# Fitting a helical minibinder to a DUF1508 domain-containing protein

The starting design is a 70-residue minibinder with three helices, set against a DUF1508 domain-containing protein from Bacteroidota. Every structure and binding outcome described here is computed, and none has been checked by experiment.

Target sequence: MKKPTYTIIEHEDGFNLRLLNENDELILGSTNYTTFKECEKFLATLKVHMCFQTNFCRTKNAKGKFGFEIRTCWDDLIAISNQYETRNEREEAMLEAFDSNKKAVFIYGKHPIQKPISLMHCA

Starting binder: NDEEEEEEDEIEEILEEIQEKMAMEVLDDLIKSGLVTKDILEEFLKEIEKNPGGPYDKLEKKVKKELKKL

The predicted pose of the binder on its target:
């Protein structure tokens, strides 16, 4: 039986943290960091913020899909969820993220089964 | 309805206590794993100070205690 996973993935613009569920499907991804070490240190910040539901900010994108973001008290964006077709799916994903956060084990370089967070591309 | 309101208030308080306990445990685990640095603790302390009465208030004592060790 697999556990949820926090992982760091390298890509063209640097590194980011990702939380994967027990099926290796993407739940959320962090903002980008220039170095692996910065990204690894950020795990502590992300995990603590995700303990508090008030840091989960609900969103709706231009395509009408539902998601959520993790933000600081300064409204700084630190992570963005996958996108879902319905409000109920988003609410279930928020609970899944909240429940997975503490249980998740860290595995470097584990790629999600689903496509990466391409919707984090914003101007 | 007063009965529904009291149940909602009780549930909310329980959820807050669960979140606070979980955050203390998560932070403690991270400290033991060596993933928490002085800079991270200082950032949390700034966040606590910016949002008094907010979700991090119960963490303040633990954060200050750990900073003292560093």
């Amino acid at each position: 039986m697999k556990k949820p996973t926090y992982t760091i993935i390298e890509h063209e613009d640097g590194f980011n943290l990702r939380l994967l569920n027990e099926n290796d499907e993407l739940i959320l991804g962090s903002t980008n960091y220039t170095t692996f070490k910065e990204c690894e240190k950020f795990l502590a910040t992300l995990k603590v913020h995700m303990c508090f539901q008030t840091n989960f900010c609900r969103t709706k994108n231009a395509k009408g899909k539902f998601g959520f973001e993790i933000r600081t008290c300064w409204d700084d964006l630190i992570a963005i969820s996958n996108q879902y077709e319905t409000r109920n799916e988003r609410e279930e994903a928020m609970l899944e993220a909240f429940d997975s956060n503490k249980k998740a084990v860290f595995i470097y370089g584990k790629h999600p089964i689903q496509k990466p967070i391409s919707l984090m591309h914003c101007a | 309805n007063d009965e529904e309101e009291e149940e909602e208030d009780e549930i909310e308080e329980i959820l807050e206590e669960i979140q606070e306990k979980m955050a203390m445990e998560v932070l403690d685990d991270l400290i033991k794993s060596g993933l928490v640095t002085k800079d991270i603790l200082e950032e949390f302390l700034k966040e606590i100070e910016k949002n008094p009465g907010g979700p991090y208030d119960k963490l303040e004592k633990k954060v200050k205690k750990e900073l003292k060790k560093l």

Binder helix 1 lays Q19, M22, A23, V26 and L30 across a surface that includes target A44, K47, C51, F52 and F98, while its E25 forms a salt bridge with target K102. From helix 2, F44 covers target T45, V48 and H49, and E47 and K50 reach target C73 and W74. Binder P55 and Y56 in the following loop join L59 of helix 3 around target F52.

Each mutant is built on the running best, initially this design, and compared with it.

## The helices around target H49 and F52

I11F leaves predicted binding essentially unchanged. Neither the isoleucine nor the phenylalanine makes a lasting contact from this early part of helix 1, so the larger hydrophobic surface goes unused. The replacement is not kept.

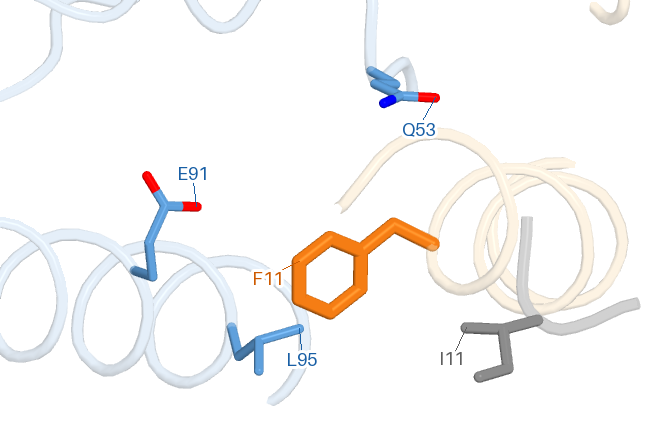
I11F near target Q53, E91 and L95, with the old binder overlaid on the new pose, the old side chain gray, the new one orange and target residues blue. In every panel, a dashed line is a polar contact in that particular model; a bond that most other predictions lack is treated as absent in the text.

With E47Y, predicted binding is weaker. The binder's glutamate hydrogen-bonds to target H49 and the backbone of C73, and rests against W74. Tyrosine preserves those bonds and adds one to target N55, but leaves W74. The binder also moves, and helix 1 loses contacts with target K47, F52 and K102, suggesting that the ring fits at the expense of packing elsewhere.

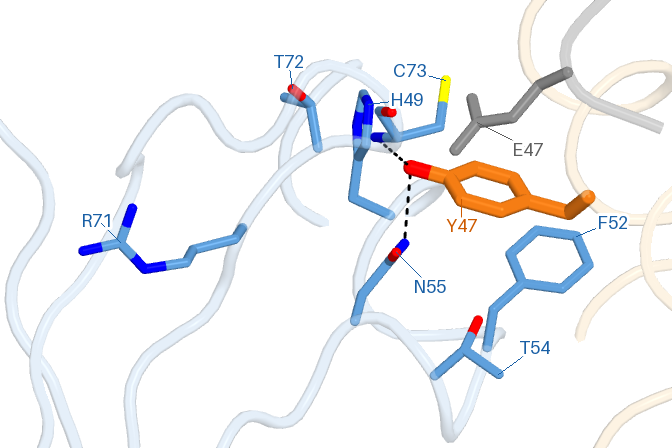
E47Y among target H49, F52, N55 and C73, with the old binder overlaid on the new pose.

Q19Y/V26W/F44H sharply reduces predicted binding, leaving no reliable model of the complex. Binder Q19 had bonded to the backbone of target Q53, V26 had sat against target K47, C51 and K102, and F44 had covered target V48. Crowding in helix 1 and added polarity in helix 2 are both plausible causes.

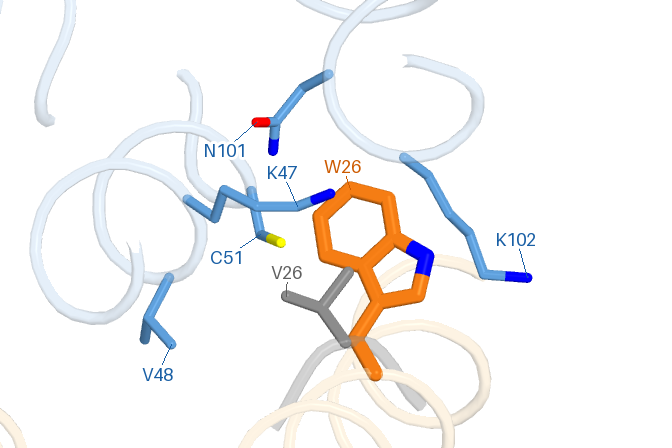
V26W beside target K47, C51 and K102, with the mutant overlaid on the earlier pose.

E25V weakens predicted binding. Valine only grazes target K102, where the glutamate had both packed and formed a salt bridge. A short, uncharged side chain seems a poor partner for this lysine.

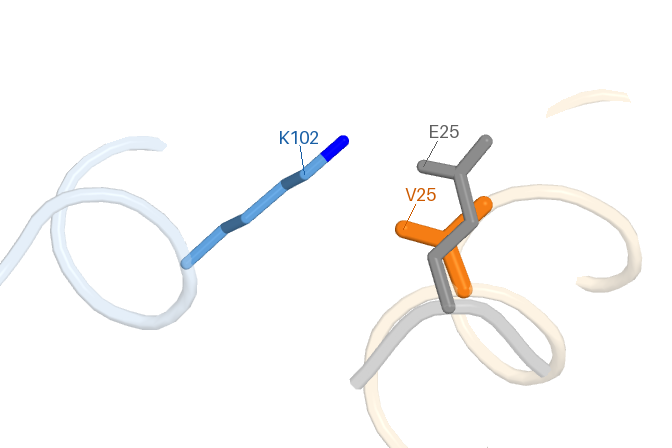
E25V next to target K102.

For L59Y, predicted binding is much weaker, and the binder has no dependable placement. The helix 3 leucine had rested against target F52. A larger ring with a hydroxyl may not fit there, or may disturb the binder's own helix packing.

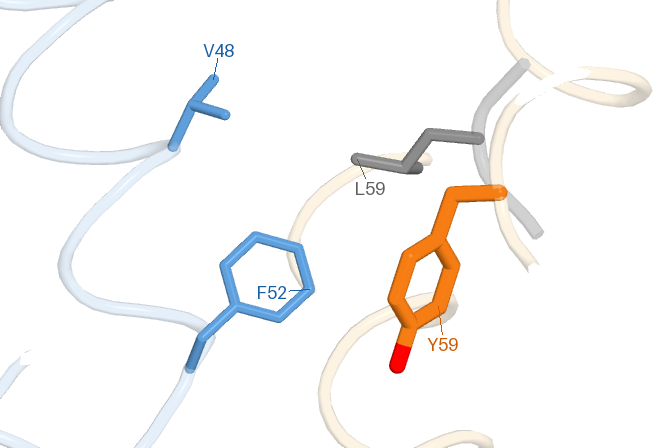
L59Y near target V48 and F52.

E47F reduces predicted binding. Phenylalanine still touches target H49 and C73 but cannot make the glutamate's hydrogen bonds, and contacts with target W74, K41 and K102 also go. Since tyrosine kept the bonds and still fared poorly, shape probably matters here along with polarity.

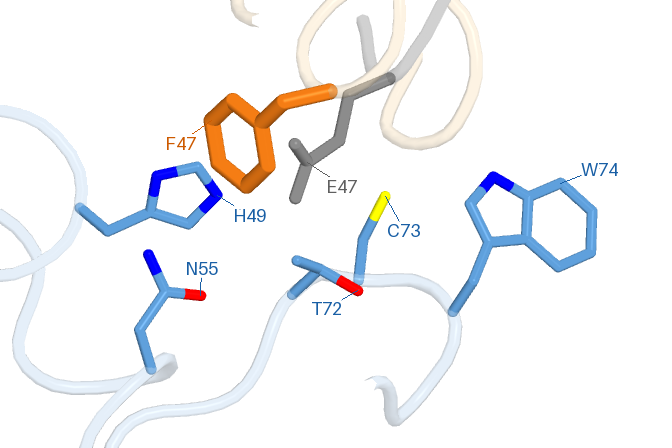
E47F beside target H49, C73 and W74.

Predicted binding falls steeply with A23L/E47K/Y56R, and no convincing complex emerges. Leucine enlarges a small side chain facing target C51 and F52. The other replacements put positive charges where the binder had hydrogen-bonded to target H49, C73 and N55. Any of these could be responsible.

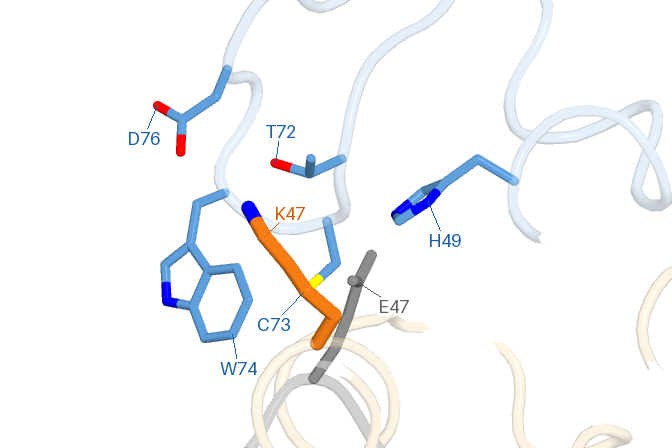
E47K near target H49, C73 and W74, with the mutant overlaid on the earlier pose.

M22L/A23Y/F44A also gives far weaker predicted binding, with no trustworthy pose. It reshapes the side chain lying against target C51 and F98, puts a ring in the alanine's place beside target F52, and strips the aromatic cover from target V48. Crowding and lost packing may both contribute.

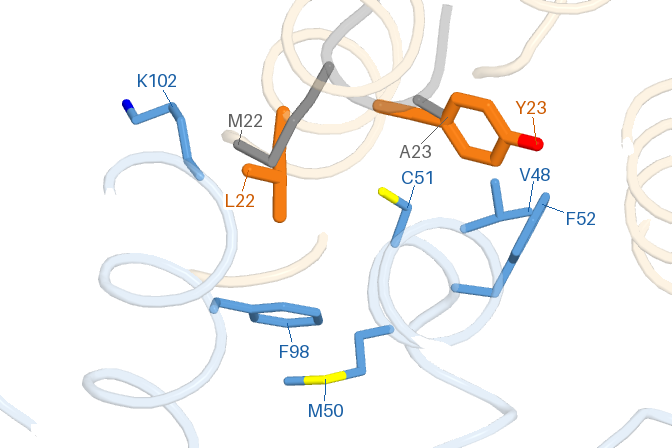
M22L and A23Y near target C51, F52 and F98.

## The rim from target K102 to W74

Under E25Y/L35Y/P55Y, predicted binding stays about level. Binder Y25 lies against target K102 without a salt bridge, Y35 is as marginal at target A44 as the leucine was, and Y55 gives up the proline's contact with target F52. The binder resettles and gains contacts with target T45, Q53 and D99, which may offset the losses. These replacements are not carried forward.

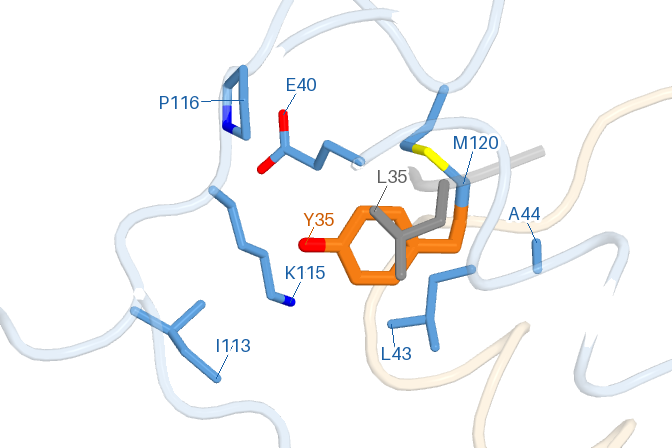
L35Y near target E40, L43 and A44.

E25S/E47I/K50W lowers predicted binding. Serine scarcely reaches target K102, isoleucine forfeits the hydrogen bonds to target H49 and C73, and tryptophan touches target C73 but not W74. In the altered pose, binder I11 and L15 meet target L95, but binder E8 approaches the like-charged target E91. The new packing apparently cannot repay the polar losses.

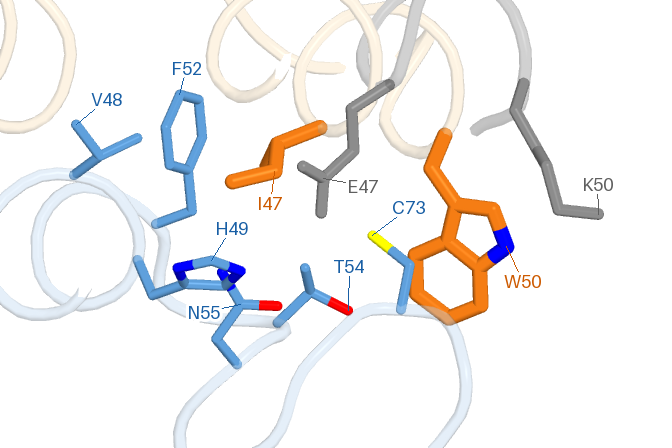
E47I and K50W near target H49, F52 and C73, with the old binder overlaid on the new pose.

With Q19V/L30E/T37S, predicted binding is greatly reduced and the binder's position becomes uncertain. Valine cannot supply the side-chain hydrogen bond to target Q53, glutamate puts a charge where leucine met target A44 and K47, and serine trims the residue touching target K41. Their separate effects are unknown.

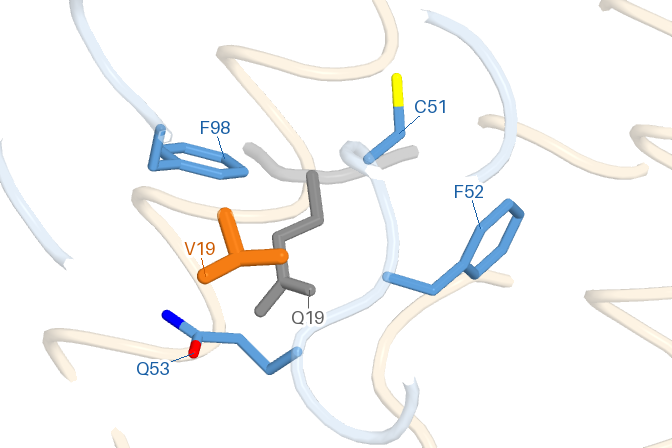
Q19V beside target C51, F52 and Q53.

Q19S/E25D/E47N makes predicted binding weaker. Binder S19 bonds to the backbone of target C51 instead of Q53, and D25 only brushes target K102. Binder N47 bonds to target W74 through a backbone group but leaves H49 and C73. Each side chain is still polar but shorter, which suggests that reach matters.

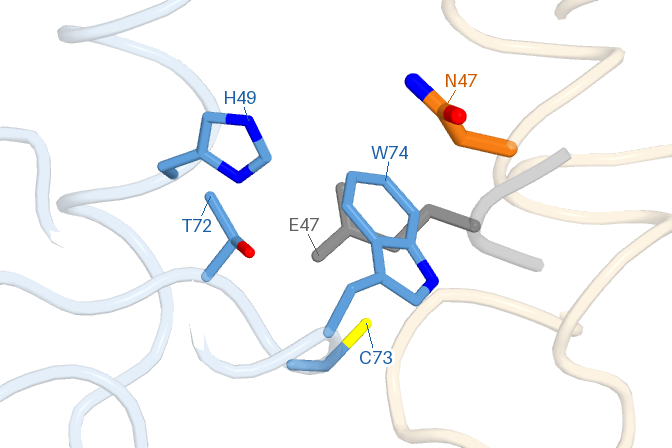
E47N near target H49, C73 and W74.

## Helix 1 along target C51 and Q53

A23E reduces predicted binding. The glutamate keeps the alanine's contacts with target C51 and F52 and bonds to the backbone of target Q53. However, binder Q19 loses its own bond to that backbone, and contacts with target K47 and K102 slip. The larger residue appears to displace interactions as it adds them.

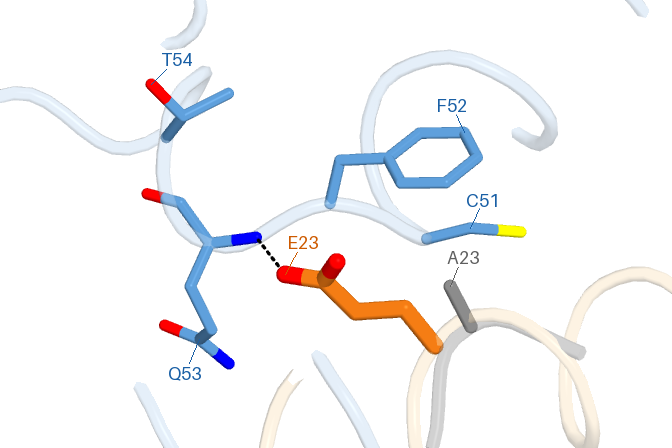
A23E beside target C51, F52 and Q53, with the old binder overlaid on the new pose.

M22S makes no appreciable difference to predicted binding. Serine still touches target F98 but not C51, and helix 1 loosens at target F52, Q53 and K102. Meanwhile, binder E43 and E47 gain hydrogen bonds to target T45 and N55, respectively, perhaps in compensation. The running best keeps its methionine.

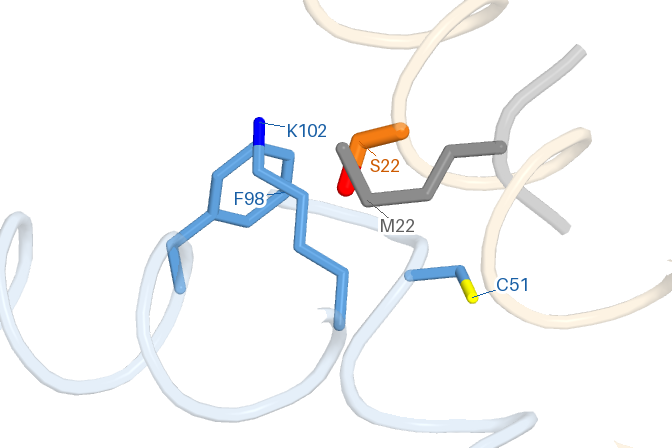
M22S near target C51, F98 and K102.

Q19E improves predicted binding and becomes the running best. Glutamate retains the glutamine's length, its packing against target F52 and Q53, and its bond to the Q53 backbone. A carboxylate may accept that bond more strongly, but the local contacts do not explain the gain. Farther away, binder N51 and P55 pick up target C73 and T54, while T37 leaves target K41.

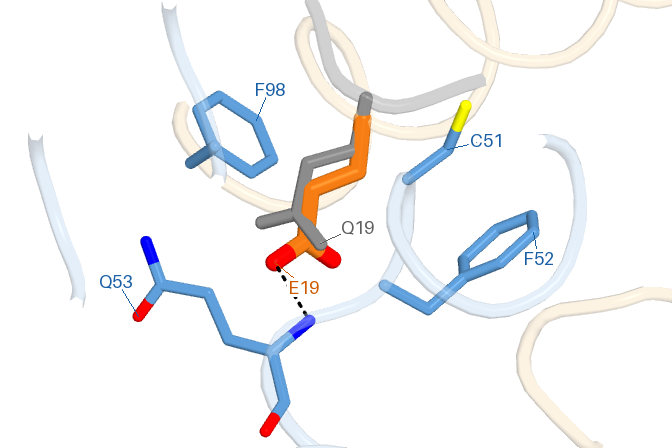
Q19E beside target C51, F52 and Q53.

## The outer stretches of helices 1 and 2

On this new background, E25R/D39G/K46R makes predicted binding much weaker, with no credible docked structure. R25 brings a positive charge toward target K102, G39 removes a salt bridge to target K41 and may destabilize helix 2, and R46 replaces a lysine that skimmed target W74. Repulsion and lost helix stability are reasonable but untested explanations.

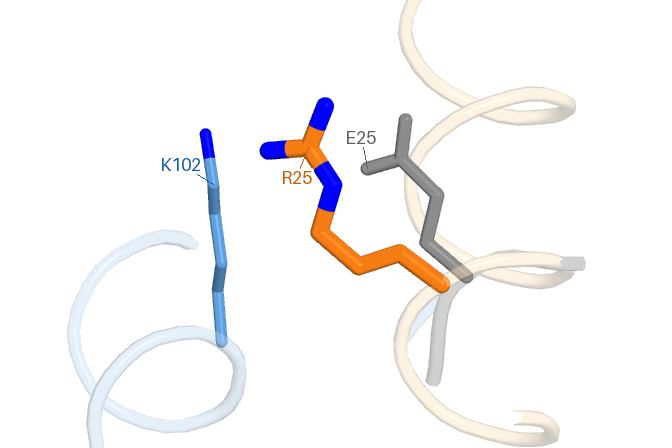
E25R next to target K102.

Predicted binding is stronger with I11F/E43Q/K46R, and these replacements join Q19E in the running best. The binder repositions, and F11 nestles against target Q53, F56, M94 and L95, where the isoleucine had no persistent contact. Binder Q43 newly meets target H49, and R46 now rests against target W74.

Binder I14 and L15 extend the hydrophobic contact over target L95 and F98, although the salt bridge from binder D39 is lost. Because I11F alone was neutral in the starting design, any benefit from it seems to depend on the accompanying replacements and the new pose.

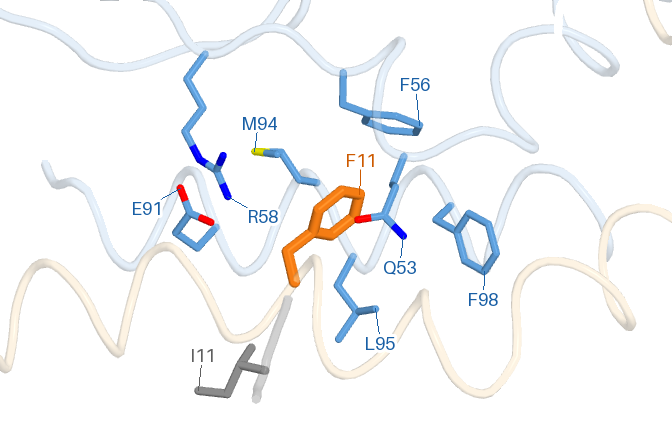
I11F among target Q53, F56, M94 and L95, with the old binder overlaid on the new pose.

L35Y/R46A/Y56F improves predicted binding, and the mutant becomes the running best. Binder Y35 makes no lasting contact, whereas the leucine had grazed target A44. Alanine maintains the contact with target W74, and binder F56 lies against target F52 as the tyrosine did. Binder Q43 gains a hydrogen bond to target H49. The arginine and the tyrosine hydroxyl look dispensable here, but no single replacement can be credited.

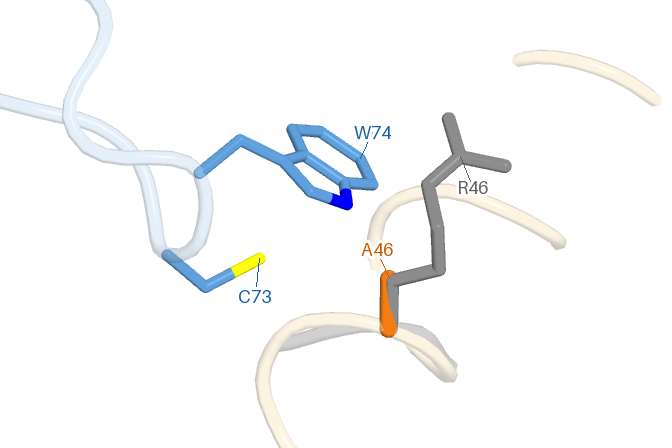
R46A beside target C73 and W74.

F11K weakens predicted binding and is not kept. Lysine makes none of the ring's contacts with target Q53, F56, M94 and L95. Binder E12 also loses a salt bridge to target R58, and I18 leaves target F98. This single replacement supports the inference that the phenylalanine anchors this end of helix 1.

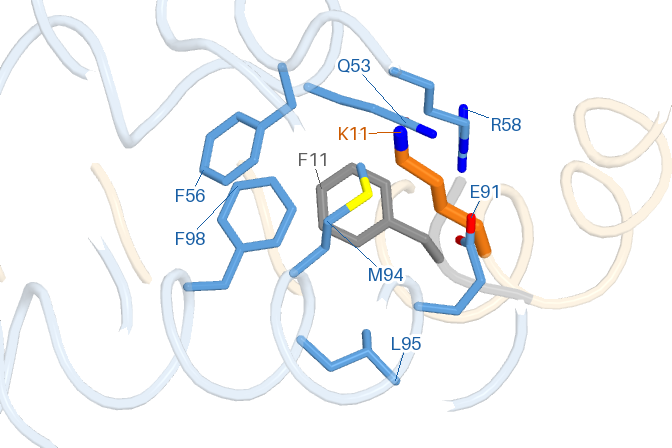
F11K near target F56, R58, M94 and L95.

## The whole interface

The best design carries I11F/Q19E/L35Y/E43Q/K46A/Y56F relative to the start. Its predicted binding is far stronger, and its interface is modelled with confidence.

Final binder: NDEEEEEEDEFEEILEEIEEKMAMEVLDDLIKSGYVTKDILEQFLAEIEKNPGGPFDKLEKKVKKELKKL

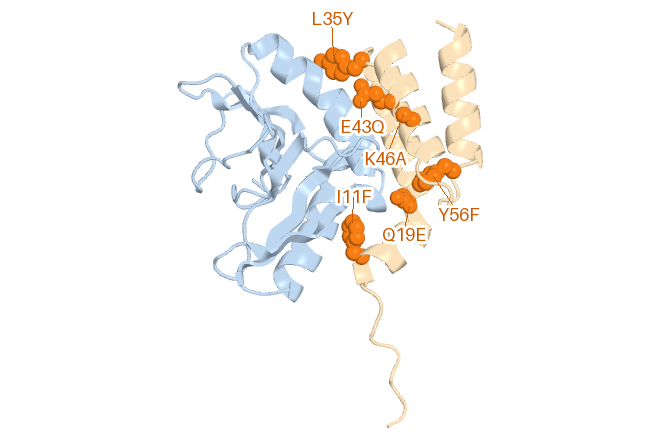
The final complex, with the target pale blue, the binder pale orange and side chains that differ from the start as orange spheres.

The predictions favor a long hydrophobic stripe on binder helix 1. An aromatic residue at position 11 meets target F56, M94 and L95 when the pose allows, and I14, L15 and I18 continue over target L95 and F98. A small residue at 23 and compact hydrophobic ones at 26 and 30 follow target C51, K47 and A44, while position 22 is more forgiving. Binder F44, I48, F56 and L59 give target F52 a nonpolar surround.

The favored polar partners are glutamate at binder position 19 for target Q53, and glutamate at 47 for target H49, N55 and the C73 backbone, supported by Q43 at H49. Binder E12 and D29 pair with target R58 and K102, and E25 lies alongside that lysine.

The predictions argue against lysine at binder position 11, valine at 25 and tyrosine at 59. Every mutant that enlarges A23 or replaces E47 also has weaker predicted binding, even when it gains a hydrogen bond, so a new contact is best judged by what the rest of the interface gives up for it.